# Reading a nanobody interface on an iron-dependent repressor domain

The surface this nanobody covers is built from helices, short strands and connecting loops, with exposed leucines and a proline set among glutamates and other polar side chains. It belongs to the target, an iron-dependent repressor DNA binding domain protein from Eubacteriales.

Target sequence: MIEKKEIYESGEDYLEAILMLSQTLDRVRAIDIVHKLGYSKPSVSIAMKNLKAKGFVEVIRNTITLTPKGLEIAEKMYERHKWVSEFFKTLGVPEDIATSDACKLEHHFSDETFNTLKKYFSNTEKLKNYIDSY

Starting nanobody: EVQLVESGGGVVQPGGSLRLSCAASGFTLSRHVMYWYRQAAGIERELIASINPSGVPHYADSVKGRFTISRDNSENTMYLQMNSLRAEDTGLYYCVKLRTPKDPPSPSPYVWGQGTLVTVSS

Computed backbone of the complex, before any changes:
């Protein structure tokens, strides 16, 4: 059985993108999401309707905002992105590659796996000691 | 200069009520989605309510039916009416908005208030 989340990876990408765009724009519109993510206008329109129907976003006069439910997911993905990117940089991955790979991976951890990684590698000294012991 | 100042916290018995206020300065509150967060000691913070620019509220299941978010645009102030309070509602309550380009740069996507303490005890 293929496991299913309430929301797919693309839905998580949309919610995270809305949070990130709010830091650079006074208001977030579907066209801004198109430009940030590179998906087609019809795909973004359908995704916003689905996310609204599931209670993750509101759309008012073309402005898209996050509900508490949507912000919770957006914040989780944003936190994972930052942590994984920094983790890869600490391992010696160049910054642009670390950030790109973090974007790809952030959706694919179970909560259990991600939390375990955070617990054991929560500071740079612990991770550095692991690396040096090799 | 953007500021969020919470007030109205206090000590209340179970079943009681409190009304929290969030006074905003340096921006127009009604142009933003405004959120209430809470955090009990030793627990991760919880998003409990929001109100969008059109005045549409959303609530977490944990507070739905007991808490009401509202705002007064003429006072640039948001409110959280908390009824039927329980021990698990004890915590520090924050009003929050998402950072925009007009806010100082920060690694956090949020602009936080200082918080107001709510204690529900018998």
């Amino acid at each position: 059985m293929i496991e299913k989340k309430e929301i797919y990876e693309s839905g998580e990408d949309y919610l995270e993108a809305i949070l990130m765009l709010s830091q650079t724009l006074d208001r977030v519109r579907a066209i801004d999401i198109v430009h940030k993510l590179g998906y087609s206008k019809p795909s973004v329109s359908i995704a916003m309707k689905n996310l609204k129907a599931k209670g993750f976003v509101e759309v008012i006069r073309n402005t898209i905002t996050l509900t508490p439910k949507g912000l919770e997911i957006a914040e989780k993905m944003y936190e994972r992105h930052k942590w994984v990117s920094e983790f890869f940089k600490t391992l010696g991955v160049p910054e642009d590659i670390a950030t790109s790979d973090a974007c790809k991976l952030e959706h694919h951890f179970s909560d259990e796996t991600f939390n375990t990684l955070k617990k054991y590698f929560s500071n740079t000294e612990k991770l550095k000691n692991y690396i040096d012991s090799y | 200069e953007v500021q969020l100042v919470e007030s109205g916290g206090g000590v209340v018995q179970p079943g009681g009520s409190l009304r929290l206020s969030c006074a905003a300065s340096g921006f127009t509150l009604s142009r933003h989605v405004m959120y209430w967060y809470r955090q009990a000691a030793g627990i991760e913070r919880e998003l409990i309510a929001s109100i969008n620019p059109s005045g549409v509220p959303h609530y977490a299941d944990s507070v739905k039916g007991r808490f009401t978010i509202s705002r007064d645009n003429s006072e640039n102030t948001m409110y959280l009416q908390m009824n039927s309070l329980r021990a698990e509602d004890t915590g520090l309550y924050y009003c929050v908005k998402l950072r925009t380009p007009k806010d100082p740069p920060s690694p956090s996507p949020y602009v936080w208030g200082q918080g107001t303490l709510v204690t529900v005890s018998s």

Every structure and outcome here is a computed estimate, and none has been measured. Residues are numbered sequentially along each chain, without an antibody numbering scheme. Each mutation is made on the best design so far and carried forward only if it improves on it.

## Y35->I

Problem: Does Y35->I in CDR1 leave the binder's affinity intact?

Solution: No, predicted affinity drops sharply. Binder Y35 hydrogen-bonds to the backbone of target L66 and rests against target L71. Isoleucine is shorter and has no hydroxyl, which may explain why the variant cannot be placed reliably on the target.

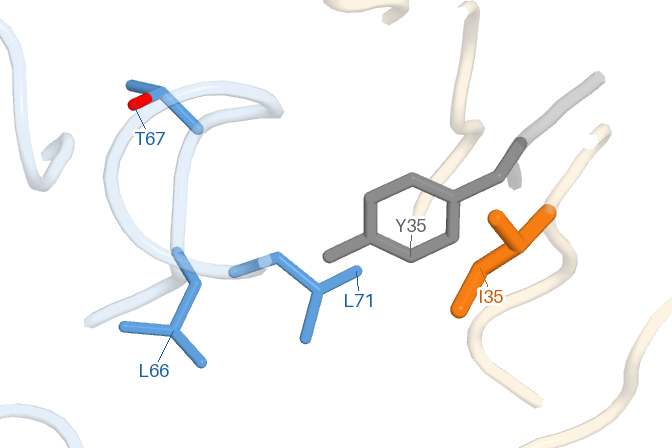
Y35->I near target L66, T67 and L71, with the old side chain gray, the new one orange and target residues blue. In every panel, a dashed line is a polar contact in that particular model; the text counts only contacts that most of the models share.

## N52->Y

Problem: True or false: N52->Y in CDR2 would boost affinity.

Solution: False; modelled affinity falls steeply. Binder N52 lies against target I60, where a large aromatic ring may not fit. The new complex is too uncertain to confirm this.

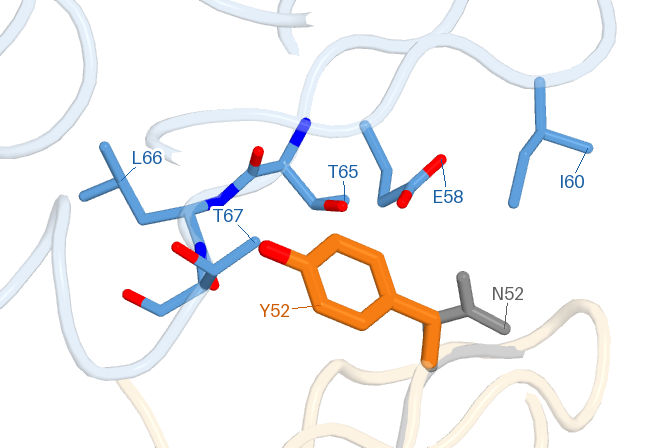
N52->Y laid onto the earlier design's pose, near target E58, I60 and T65.

## L98->W

Problem: Does L98->W in CDR3 make this binder stickier?

Solution: No, it is predicted to be far less sticky. Binder L98 meets target L19 and L71, and with tryptophan no dependable binding arrangement emerges. Both side chains are hydrophobic, so bulk is the likelier trouble.

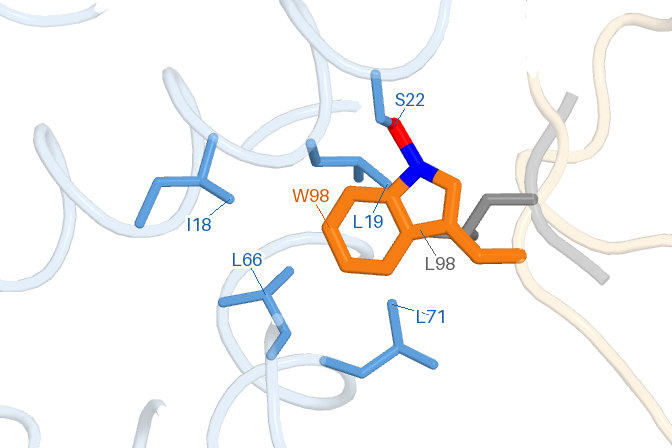
L98->W near target L19, S22 and L71.

## S50->I

Problem: What is the effect of S50->I in CDR2 on binding?

Solution: Negative, and strongly so in the prediction. The small binder S50 sits against target P68. Branched isoleucine plausibly holds the two surfaces apart, though its own contacts are uncertain.

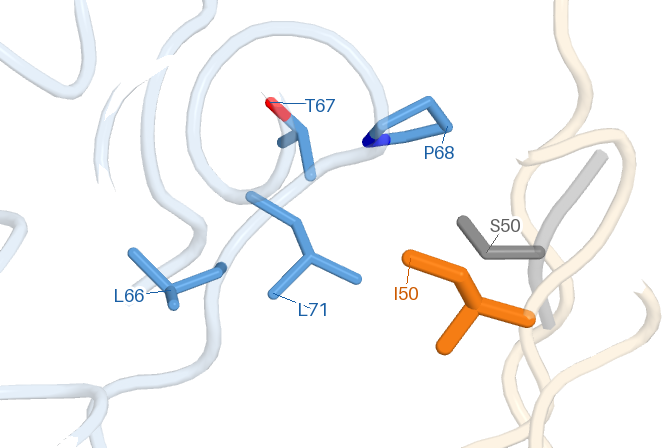
S50->I near target T67, P68 and L71.

## Y35->V

Problem: Does Y35->V tighten or loosen the modelled complex?

Solution: It loosens the modelled complex greatly, leaving no trustworthy placement. Like isoleucine, valine cannot replace the hydrogen bond to the backbone of target L66. Hydrophobicity alone seems insufficient here.

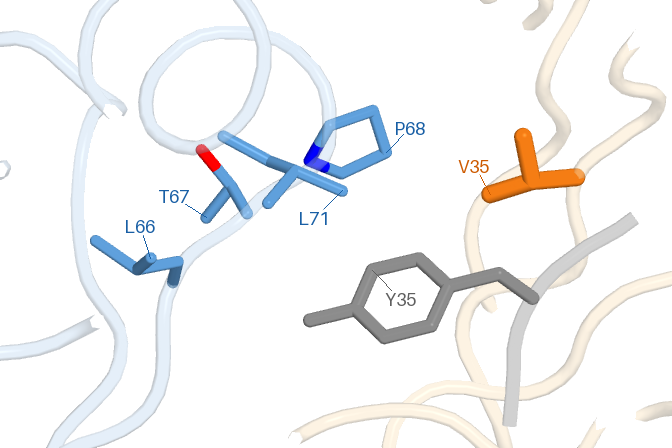
Y35->V near target L66, P68 and L71.

## H58->Y

Problem: The claim is that H58->Y in CDR2 gives a better binder than the best design so far. Agree or disagree?

Solution: Disagree; it is expected to bind much worse. Binder H58 hydrogen-bonds to target E58 and leans on target T67 and P68. The longer tyrosine may put its polar group in the wrong place, but the variant's structure is too doubtful to tell.

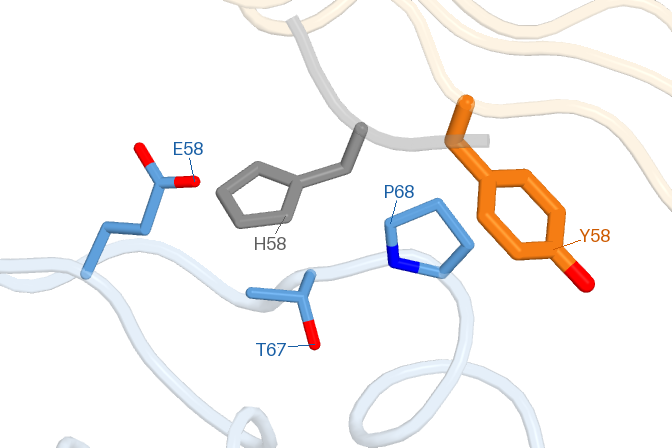
H58->Y near target E58, T67 and P68.

## Y35->F

Problem: Does affinity survive Y35->F intact?

Solution: No, computed affinity plunges, and the binder's position becomes unclear. Phenylalanine keeps the ring that meets target L71 and removes only the hydroxyl. This is good evidence that the hydrogen bond to the backbone of target L66 matters.

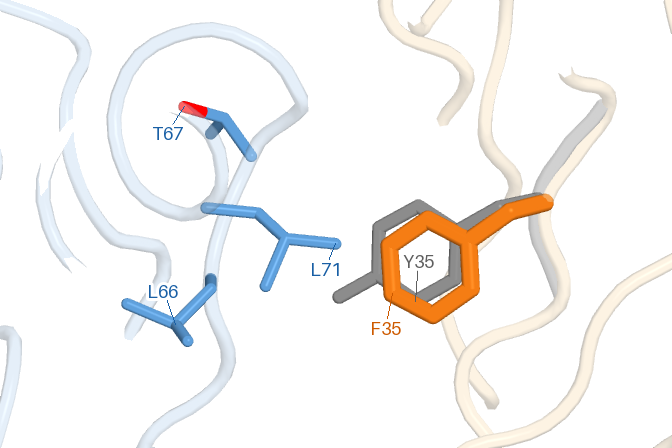
Y35->F laid onto the earlier design's pose, near target L66, T67 and L71.

## T100->Y

Problem: True or false: T100->Y in CDR3 would raise affinity.

Solution: False; predicted affinity goes far down. Binder T100 only grazes target S22 and Q23, and the variant yields no reliable complex, so the contacts do not explain the loss. Tyrosine might disturb the loop's shape.

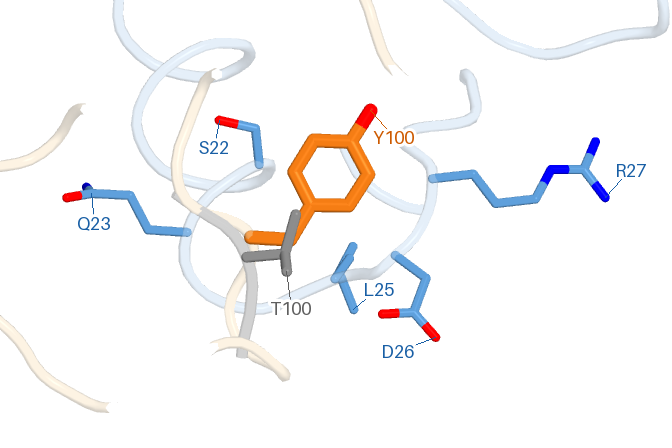
T100->Y laid onto the earlier design's pose, near target S22, Q23 and D26.

## V33->S

Problem: Is the binder stickier with V33->S in CDR1?

Solution: No, it is modelled as much less sticky, with no well-defined fit. Binder V33 presses against target T65. The smaller, polar serine probably gives up useful nonpolar contact with that strand.

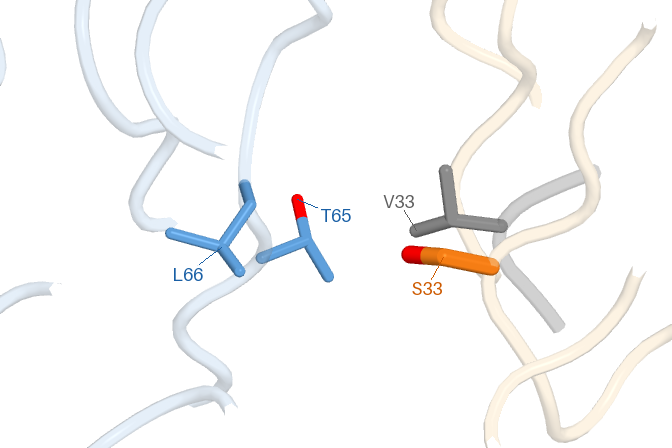
V33->S near target T65 and L66.

## L98->I

Problem: What is the effect of L98->I on binding?

Solution: Positive, according to the prediction. Binder I98 touches target L19 and L71, just as leucine does. The gains appear elsewhere, as hydrogen bonds from binder N52 to target E58 and from binder R99 to target Q23. Branching closer to the backbone, at the same size, may seat the nanobody a little differently. I98 is carried forward.

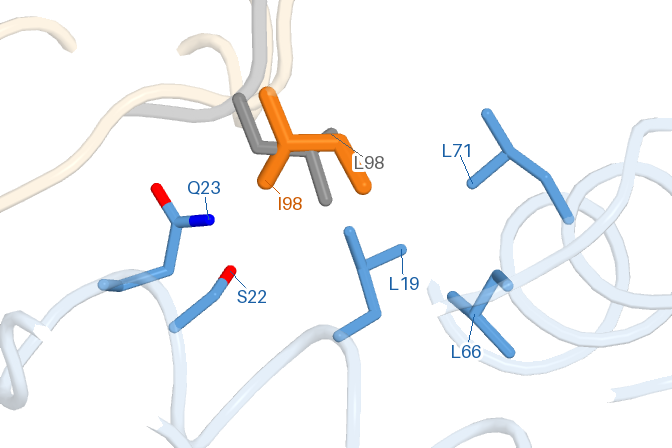
L98->I near target L19, Q23 and L71.

## Y110->T

Problem: Does Y110->T in CDR3 tighten or loosen the computed complex?

Solution: It loosens the computed complex severely, and the binder has no clear placement. Binder Y110 lies across target L71 and E75 and hydrogen-bonds to the glutamate. Threonine also has a hydroxyl, but is probably too short for either job.

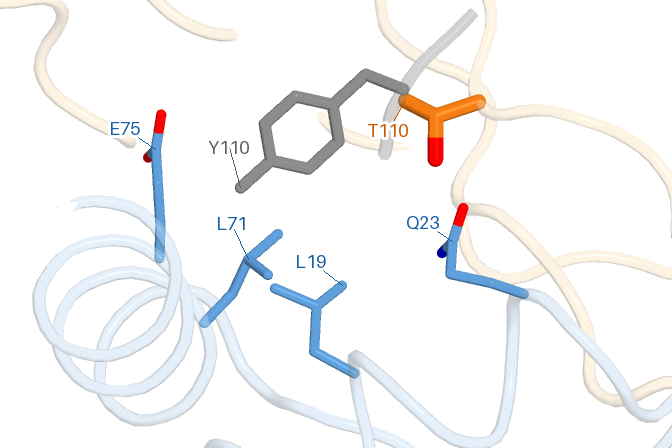
Y110->T laid onto the earlier design's pose, near target L19, L71 and E75.

## S50->W

Problem: The claim is that the S50->W variant binds better than the best design so far. Agree or disagree?

Solution: Disagree; predicted binding is far worse. No credible complex results when tryptophan replaces the serine beside target P68. Together with the isoleucine result, this suggests there is little room here.

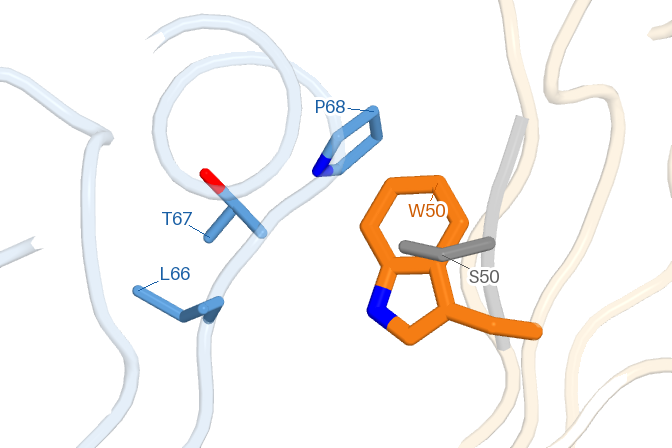
S50->W near target L66, T67 and P68.

## S54->D

Problem: Does S54->D in CDR2 leave affinity unchanged?

Solution: No, predicted affinity actually increases. Binder S54 only brushes target I60, whereas D54 settles against it and forms a salt bridge with target R61. Pairing a negative charge with that loop arginine is the likely benefit.

Other contacts shift too. Binder L47 gains a backbone hydrogen bond to target E72, and binder I98 trades target L71 for S22 and Q23. Binder N52 loses its hydrogen bond to target E58 and its contact with target I60. D54 joins I98 in the best design so far.

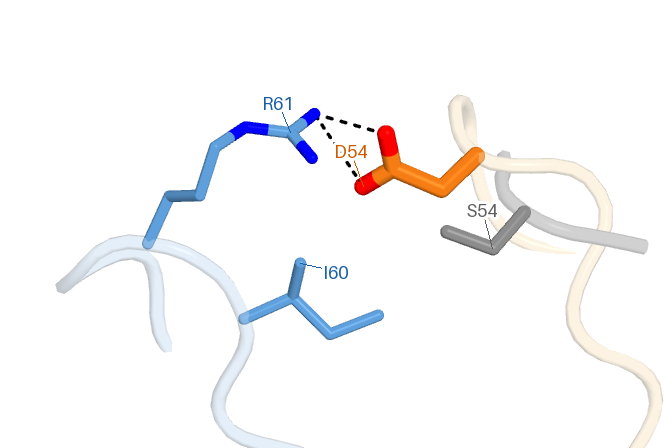
S54->D near target I60 and R61.

## S50->W alongside D54

Problem: True or false: with D54 in place, S50->W would boost affinity.

Solution: False; expected affinity again drops heavily, and the binding arrangement is uncertain. The added salt bridge apparently cannot make up for a bulky ring where serine meets target P68.

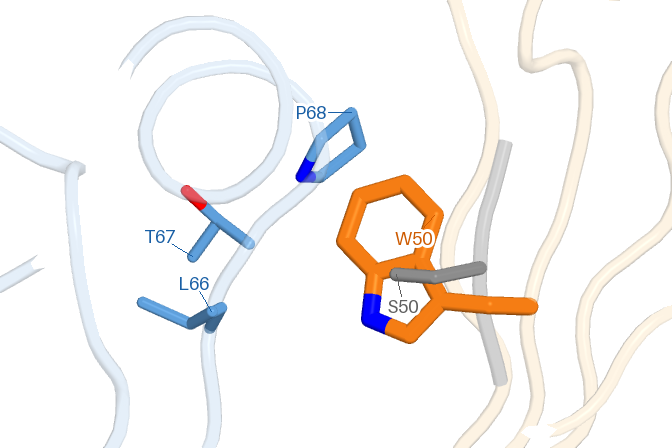
S50->W beside target L66, T67 and P68.

## Y35->H

Problem: Does Y35->H make the binder stickier?

Solution: No, it is computed to be far less sticky, with no secure placement. Histidine is aromatic and can donate a hydrogen bond, but it is shorter than tyrosine and probably cannot reach the backbone of target L66.

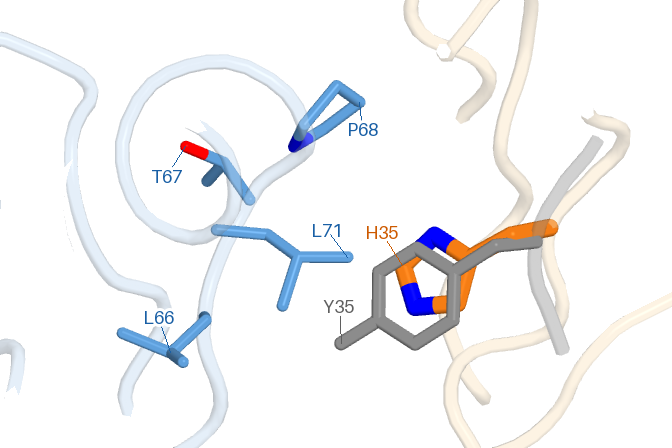
Y35->H near target L66, P68 and L71.

## P101->T

Problem: What effect does P101->T in CDR3 have on binding?

Solution: Positive, as modelled. Binder P101 rests on target T24, whereas T101 makes a backbone-to-backbone hydrogen bond with target Q23. Replacing proline frees a backbone NH and relaxes the loop, either of which could allow that bond. Binder T100 also closes onto target Q23, while binder I98 loses its contact there and binder R45 loses a salt bridge with target E79. T101 is kept.

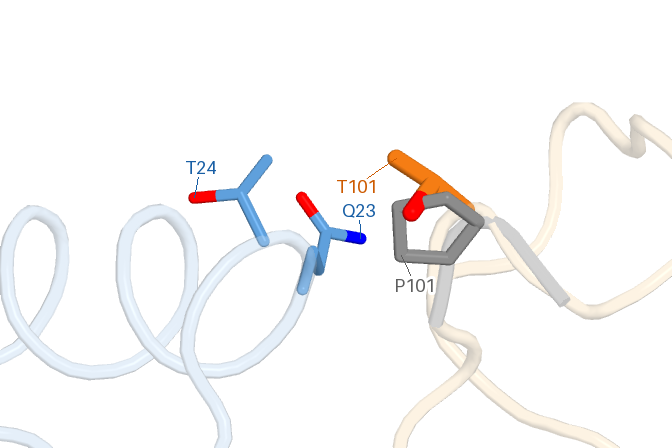
P101->T near target Q23 and T24.

## L98->I, S54->D and P101->T together

The best design overall carries these three mutations and is predicted to bind far better than the start, with a confidently modelled interface.

Final nanobody: EVQLVESGGGVVQPGGSLRLSCAASGFTLSRHVMYWYRQAAGIERELIASINPDGVPHYADSVKGRFTISRDNSENTMYLQMNSLRAEDTGLYYCVKIRTTKDPPSPSPYVWGQGTLVTVSS

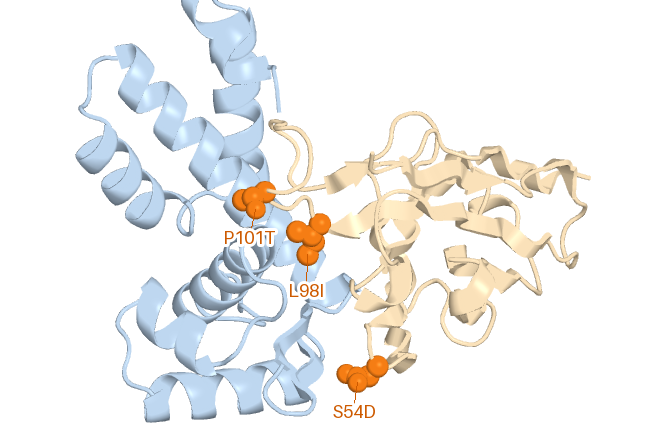
The whole final complex, with the target pale blue, the binder pale orange and the side chains that differ from the start as orange spheres.

## What this target wants from a binder

The predictions favor tyrosines at binder positions 35 and 110. Both cover target L71, while one hydrogen-bonds to the backbone of target L66 and the other to target E75. Around them, the preferred binder residues are a small S50 against target P68, a nonpolar V33 against target T65, and H58 bonded to target E58. In the binder's framework, Y37 and R45 engage target E75, and L47 covers target P68, L71 and E72, though no mutation tests these three.

Elsewhere, the predictions favor isoleucine at binder position 98 beside target L19, aspartate at 54 facing target R61, and threonine over proline at 101, where the backbone pairs with target Q23.

They disfavor every replacement tried for binder Y35, even phenylalanine, as well as shrinking binder V33 or Y110 to a small polar residue. They also disfavor the bulkier side chains tried at binder positions 50, 52, 58, 98 and 100. This surface appears to reward matched shape and well-placed polar groups more than added size.